Student: The target is a bacterial GIY-YIG domain-containing protein, possibly just one domain of it. Its sequence is: MYYVYVLKNEEGELYIGQTSDLKARLKAHNEAKNRSTRGHRWEVVYYEAYKAKEDALDRERQLKKHGQAKRWLKQRIARSLQSST

The starting nanobody, numbered sequentially along its chain, is: QVQLVESGGGLVQAGGSLRLSCAASGFTDPILDTHWYRQAPGKEREWVAAISSSGGDTHYADSVKGRFTISRDNAKNTVYLQMNSLKPEDTAVYYCNVWTGLSENMERGYWGQGTQVTVSS

Folding the sequences together gives this model.
């Protein structure tokens, strides 16, 4: 399975990524191995799973580039975005 | 440095109208979408409406559709919520939530301190 995921940190920052191993990727983010996420504690607030890699890549692109898709996601997960845990 | 100032709340009779404002200042990153939330006493904070960075796309919760209108004036970095046909169940503290773009992968959200809206029957 291929995952498109959203992380949130303690300062209210969101990070959007794609991976085939979400547990390993979250661990890497929290172990400061990624330059853009270094220095923060990250939690997964949303993920989607796709059987086809190309579908996950298309969805990741949509969320990064199309503000409507991102706005609808923020509405959908509004409660998850409010919690610091 | 970064400030979000909500205003326009108050006491109003049922059926009345109010216009809320969320004025943003001190931001160095691009301002993107803005959302309104509300929280009634003893309840969870709920999403109300959202507007795109350009103002061209808007979305509303079903409970407010047709009564509330979100808009923005980008020259003033201000987002508005026009609330018409107000009901007692609209009584809540209203919060603006402003997003800024940090990179292709990252955004940051900011919250205002809230403005009280009280609708009397």
């Amino acid at each position: 399975m291929y995952y498109v995921y959203v992380l949130k940190n303690e300062e209210g920052e969101l990070y959007i990524g794609q991976t085939s191993d979400l547990k390993a990727r979250l661990k890497a983010h929290n172990e400061a191995k990624n330059r853009s996420t270094r220095g923060h504690r990250w939690e997964v607030v949303y993920y989607e799973a796709y059987k086809a890699k190309e579908d996950a890549l298309d969805r990741e692109r949509q969320l990064k580039k199309h503000g409507q898709a991102k706005r609808w996601l923020k509405q959908r997960i509004a409660r998850s975005l409010q919690s610091s845990t | 440095q970064v400030q979000l100032v909500e205003s326009g709340g108050g006491l109003v009779q049922a059926g009345g109208s109010l216009r809320l404002s969320c004025a943003a200042s001190g931001f160095t990153d691009p301002i993107l979408d803005t959302h309104w939330y509300r929280q009634a006493p003893g309840k969870e904070r709920e999403w109300v409406a959202a507007i795109s960075s350009s103002g061209g796309d808007t979305h509303y919760a079903d409970s407010v559709k047709g009564r509330f209108t979100i808009s923005r004036d980008n020259a003033k970095n201000t987002v508005y919520l026009q609330m018409n046909s107000l009901k007692p169940e609209d009584t809540a503290v209203y919060y603006c939530n402003v997003w800024t773009g940090l990179s292709e992968n990252m955004e940051r959200g900011y919250w205002g301190q809230g403005t009280q809206v009280t609708v009397s029957s």

Where does it sit?

Tutor: Its CDR3 runs along a target strand around L14 to I16, while CDR1, CDR2 and the framework face a helical stretch from K70 to Q82. All structures and binding outcomes here are computed predictions, not measurements.

Student: Which is predicted to bind more tightly, the L102->G/E107->I variant or the parent sequence?

Tutor: The parent, by far; the variant has no reliable pose. In CDR3, L102 rests on target E13, and E107 forms salt bridges with target K70 and K74. Both side-chain interactions are removed, so either loss could matter.

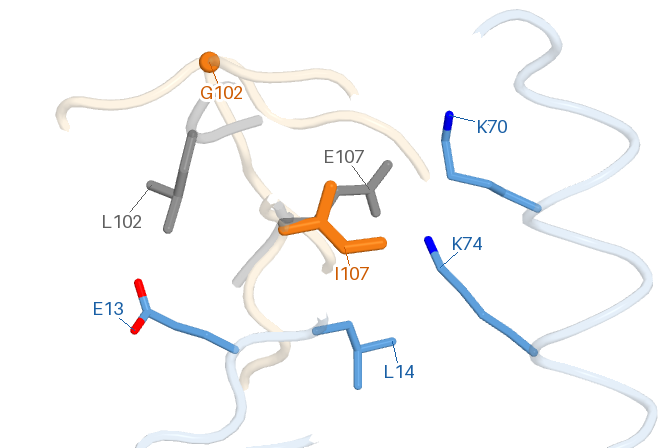
L102->G/E107->I near target E13, L14, K70 and K74, with old side chains gray, new ones orange and target residues blue. Dashes in these pictures mark polar contacts in a single prediction; the text follows the consensus of the predictions, so the two can differ.

Student: Does L102->I/N105->S favour or disfavour binding?

Tutor: Neither, as predicted, so the parent stays. I102 still meets target E13. S105 keeps the backbone hydrogen bond to target I16, trading a second bond there for one to K64.

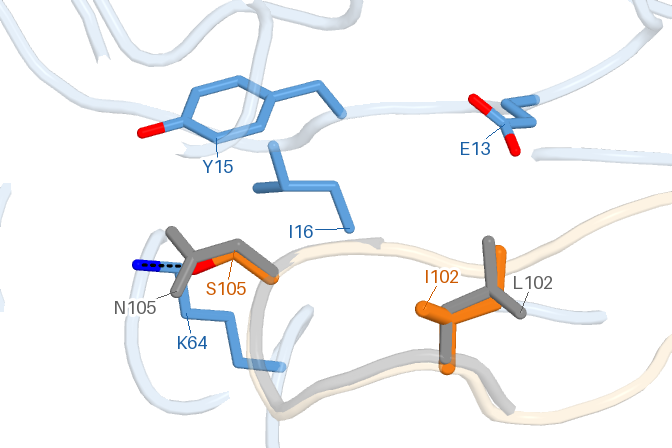
L102->I/N105->S beside target E13, Y15, I16 and K64.

Student: Does D33->E/D57->N bind more tightly or more loosely?

Tutor: More loosely, in the prediction. E33 in CDR1 adds a salt bridge to target R71, but neutral N57 in CDR2 loses its own.

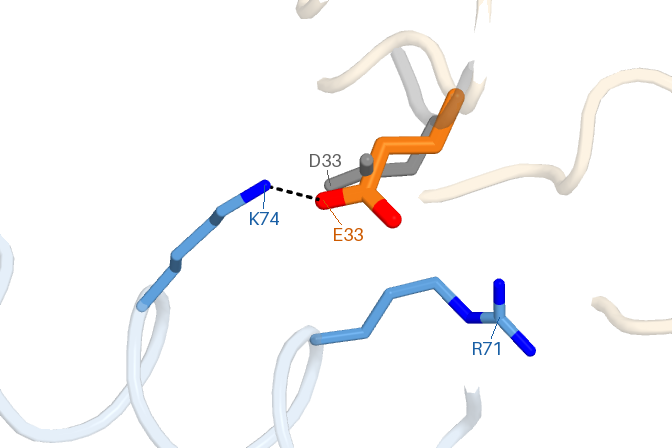
D33->E beside target R71 and K74.

Student: Does L102->E/G109->R enhance binding?

Tutor: No, predicted binding drops sharply, with no dependable pose. An acid beside target E13 may be repelled, and arginine may crowd the spot where G109 bonds to target G12's backbone.

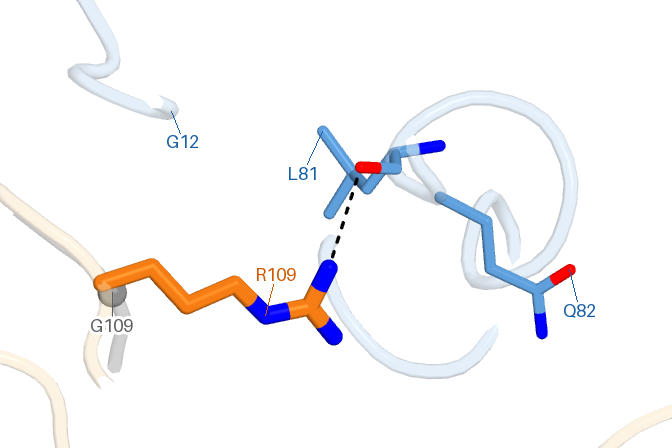
G109->R near target G12, L81 and Q82.

Student: Does W99->Y/G101->R make a weaker binder?

Tutor: A stronger one, by prediction, and it becomes the parent sequence. In CDR3, Y99 retains tryptophan's packing on target L14 and K74, while R101 reaches target H66, where glycine had no steady contact. Neither mutation can be credited alone.

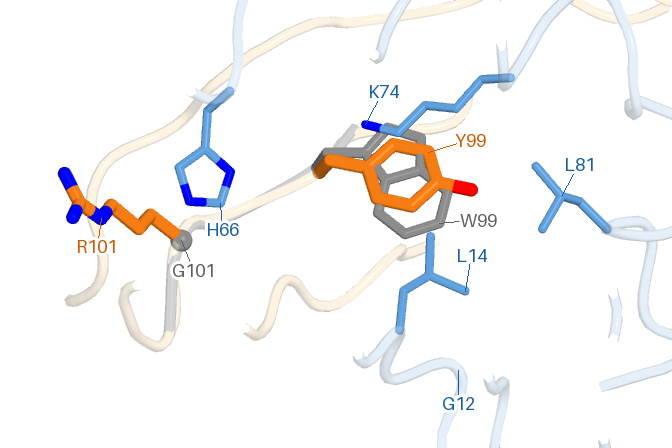
W99->Y/G101->R near target L14, H66 and K74.

Student: Which binds better, E104->G or this parent?

Tutor: The parent is predicted to. E104 in CDR3 lies against target K64, with a backbone hydrogen bond to H66. Glycine only grazes K64 and may loosen the loop.

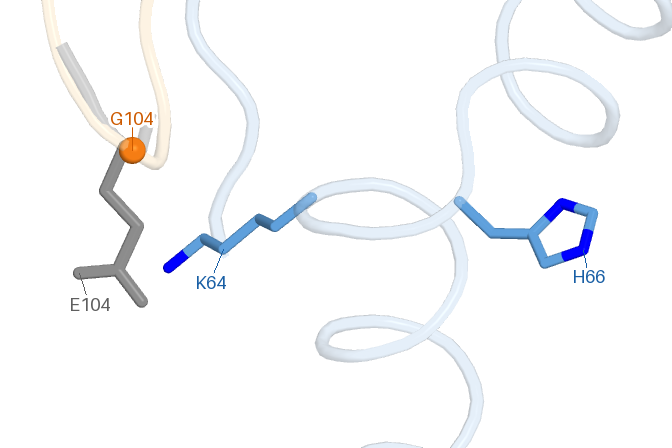
E104->G beside target K64 and H66.

Student: What does L32->E do for binding?

Tutor: It favours predicted binding and is carried forward. This CDR1 residue gives up packing on target H66 and only brushes G67 and R71. The benefit may be indirect: binder D33 gains a salt bridge to target R71, and binder D57 a hydrogen bond to target Q68.

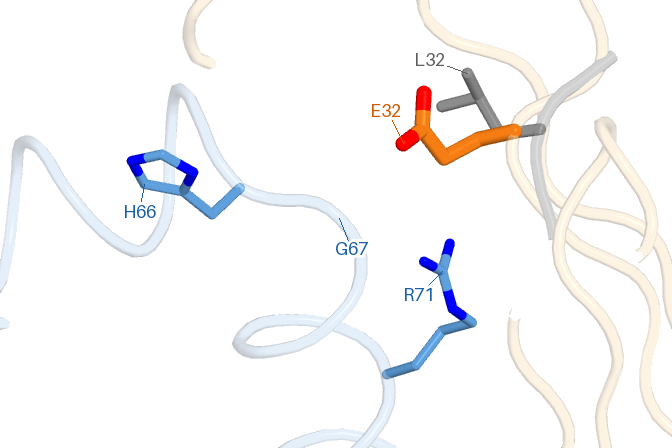
L32->E near target H66, G67 and R71.

Student: Is E107->R tighter or looser than the new parent?

Tutor: Far looser, in the prediction, with no credible pose. A positive charge replaces the partner of target K70 and K74, presumably turning attraction into repulsion.

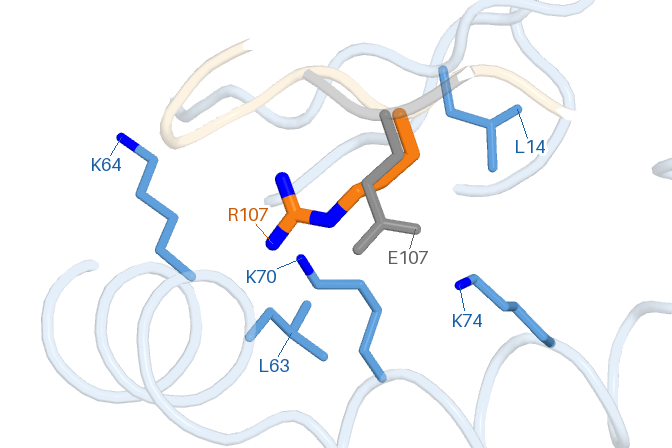
E107->R laid onto the parent's pose, near target L14, K70 and K74.

Student: Does S52->H improve binding?

Tutor: No, it reduces predicted binding. Serine in CDR2 hardly reaches target R71. Histidine packs against it, but binder D33 loses its bridge to that arginine, perhaps a poor trade.

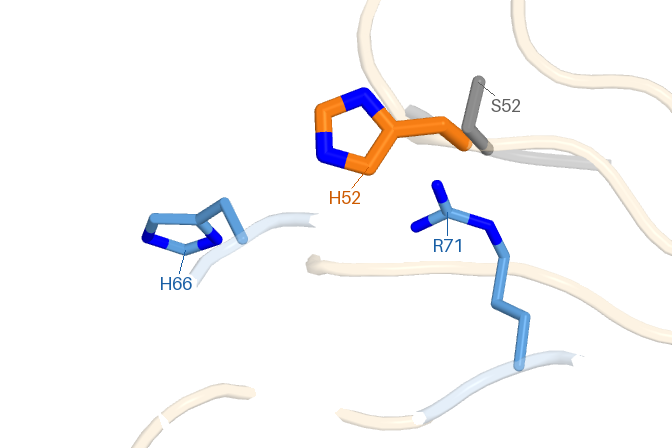
S52->H near target H66 and R71.

Student: Does E107->Y weaken the binder?

Tutor: Yes, greatly, as modelled. Tyrosine keeps the backbone bond to target L14 and packs on I16 and K70, but both salt bridges vanish. Packing apparently cannot replace the charge.

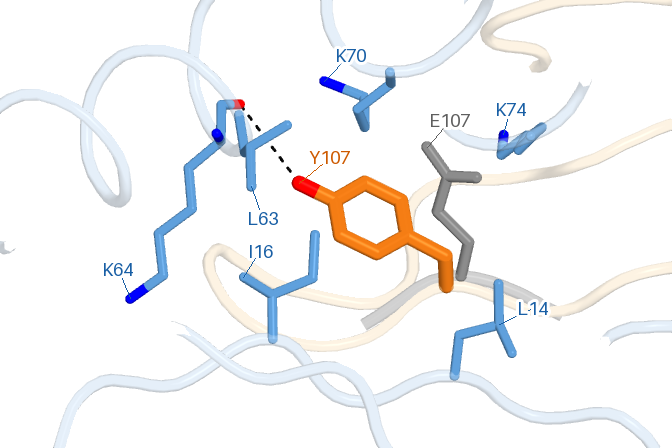
E107->Y near target L14, I16, K70 and K74.

Student: How does D33->W/N105->Y compare with the parent?

Tutor: The parent is predicted to bind far better, and the variant finds no reliable pose. D33's bridges to target R71 and K74 are removed, as is N105's small polar side chain beside target I16. Either bulky ring could be responsible.

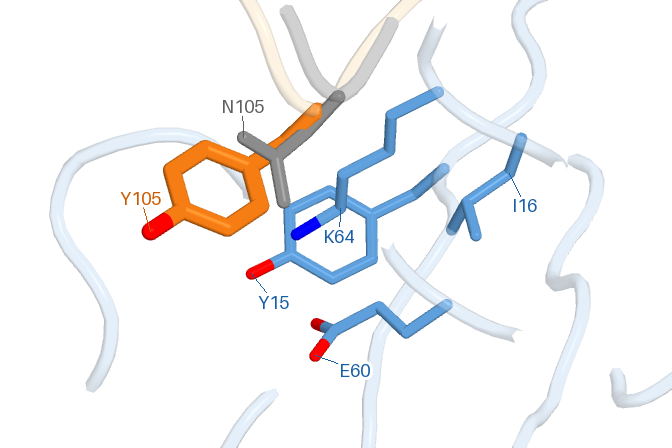
N105->Y near target Y15, I16 and K64.

Student: Does D33->K help or hinder binding?

Tutor: It severely hinders predicted binding, leaving no trustworthy pose. Target R71 and K74 probably repel lysine where they attracted aspartate.

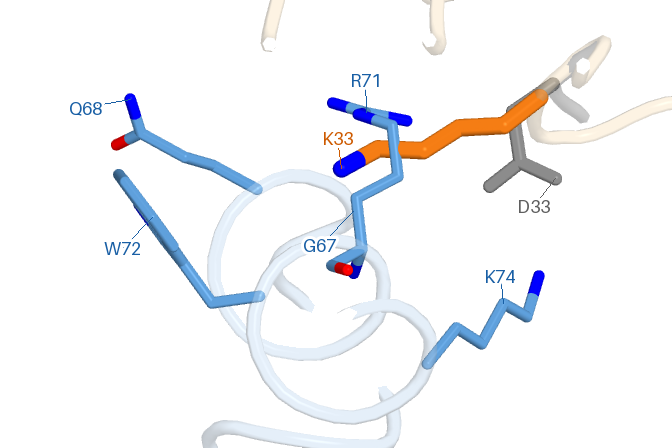
D33->K laid onto the parent's pose, near target R71 and K74.

Student: Is E32->L/Y99->W a tighter or a looser binder?

Tutor: Looser, by prediction. These reversions restore L32's packing on target H66, and W99 still meets target L14 and K74. But the binder's D33 bridge to target R71 and D57 bond to target Q68 disappear, consistent with E32 supporting them.

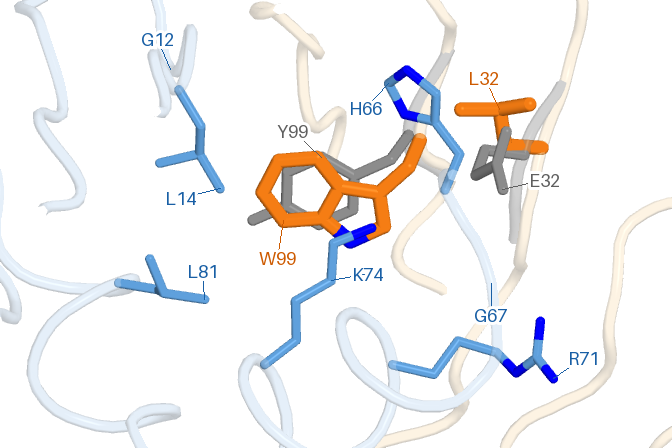
E32->L/Y99->W near target L14, H66, R71 and K74.

Student: Does D33->E alone enhance binding?

Tutor: No, predicted binding falls steeply, although both bridges to target R71 and K74 survive. Binder R45 loses a hydrogen bond to target Q82, and binder W47 leaves target A78. The longer side chain may shift the nanobody, but the contacts don't fully explain the drop.

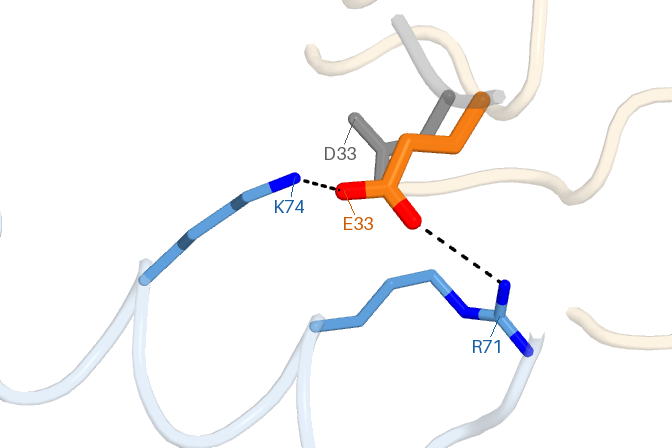
D33->E beside target R71 and K74.

Student: Is Y99->A a weaker binder?

Tutor: Yes, much weaker, as computed. Alanine leaves target L14 and scarcely reaches K74, while binder H35 and Y37 lose packing on the target helix. The ring seems to support both parts of the interface.

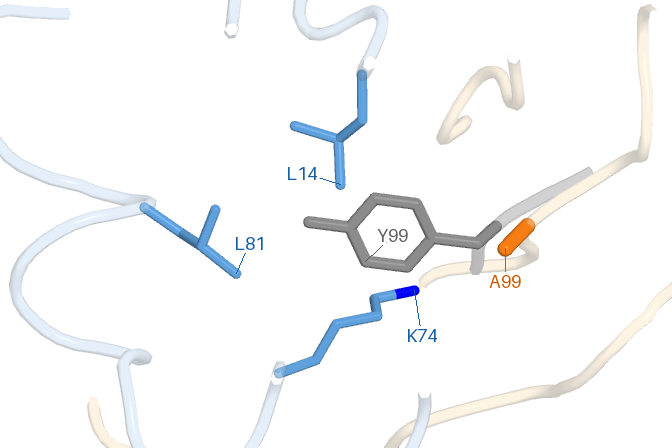
Y99->A near target L14, K74 and L81.

Student: Which holds the target more tightly, S52->E or the parent?

Tutor: The parent, by a wide predicted margin. Glutamate gains a hydrogen bond to target H66 and a bridge to R71, but binder D33 loses R71. As with histidine, a larger residue here seems to compete for that arginine.

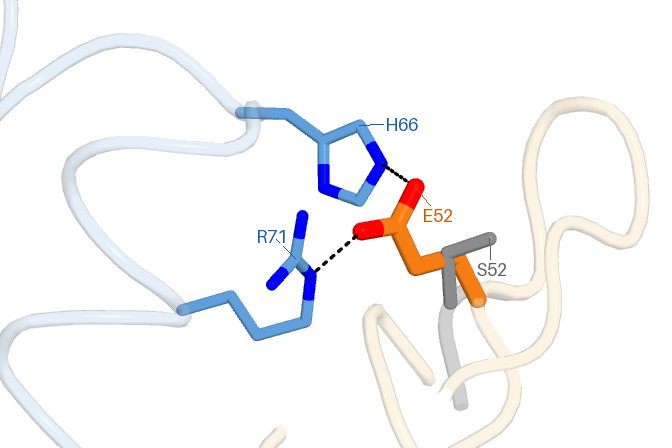
S52->E near target H66 and R71.

Student: How does N105->T/R108->Y affect binding?

Tutor: It strongly disfavours predicted binding, and no reliable pose emerges. In the parent's CDR3, N105 hydrogen-bonds to target I16 and R108 forms a salt bridge with target E11. Tyrosine cannot make that bridge, though threonine may also contribute.

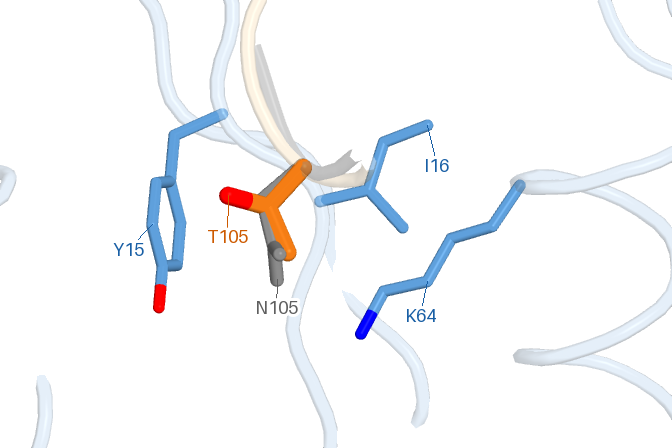
N105->T near target Y15, I16 and K64.

Student: Does H59->G tighten or loosen binding?

Tutor: It is predicted to loosen it. This CDR2 histidine packs on target R71 and W72, whereas glycine makes no lasting contact. Binder D33 also loses its R71 bridge, so the ring may help position that arginine.

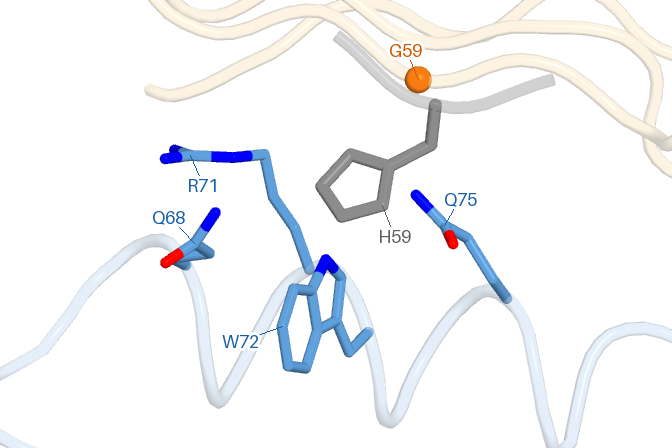
H59->G near target Q68, R71 and W72.

Student: Which design is best overall?

Tutor: The one carrying L32->E/W99->Y/G101->R. It is predicted to bind far better than the start, with moderate confidence in its interface. Its sequence is: QVQLVESGGGLVQAGGSLRLSCAASGFTDPIEDTHWYRQAPGKEREWVAAISSSGGDTHYADSVKGRFTISRDNAKNTVYLQMNSLKPEDTAVYYCNVYTRLSENMERGYWGQGTQVTVSS

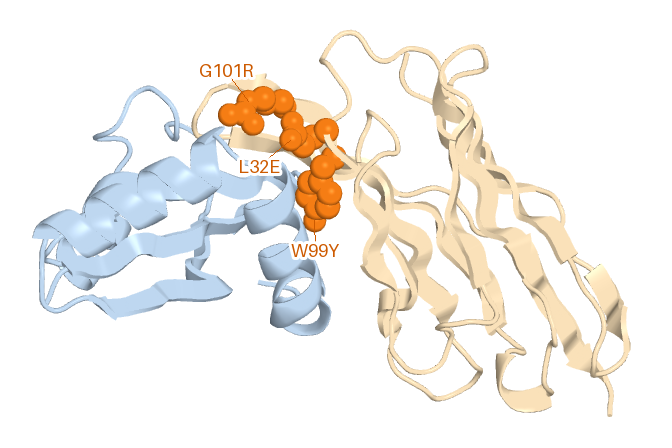
The final complex, with the target pale blue, the binder pale orange and side chains that differ from the start as orange spheres.

Student: What does this target want from a binder?

Tutor: The predictions favour acids facing the target's K70, R71 and K74: glutamate at binder position 107 and specifically aspartate at 33, with D57 also pairing with R71. They favour glutamate over leucine at 32, an aromatic ring at 99 against target L14 and K74, and keeping H59 and E104. The binder's CDR3 backbone pairs with target G12, L14 and I16, while its framework Y37, R45 and W47 cover the helix. The predictions argue against positive charge at binder 33 or 107, trading away the salt bridges at 107 for packing, stripping side chains from 59, 99 or 104, and enlarging S52, where new contacts come at the expense of D33's hold on target R71.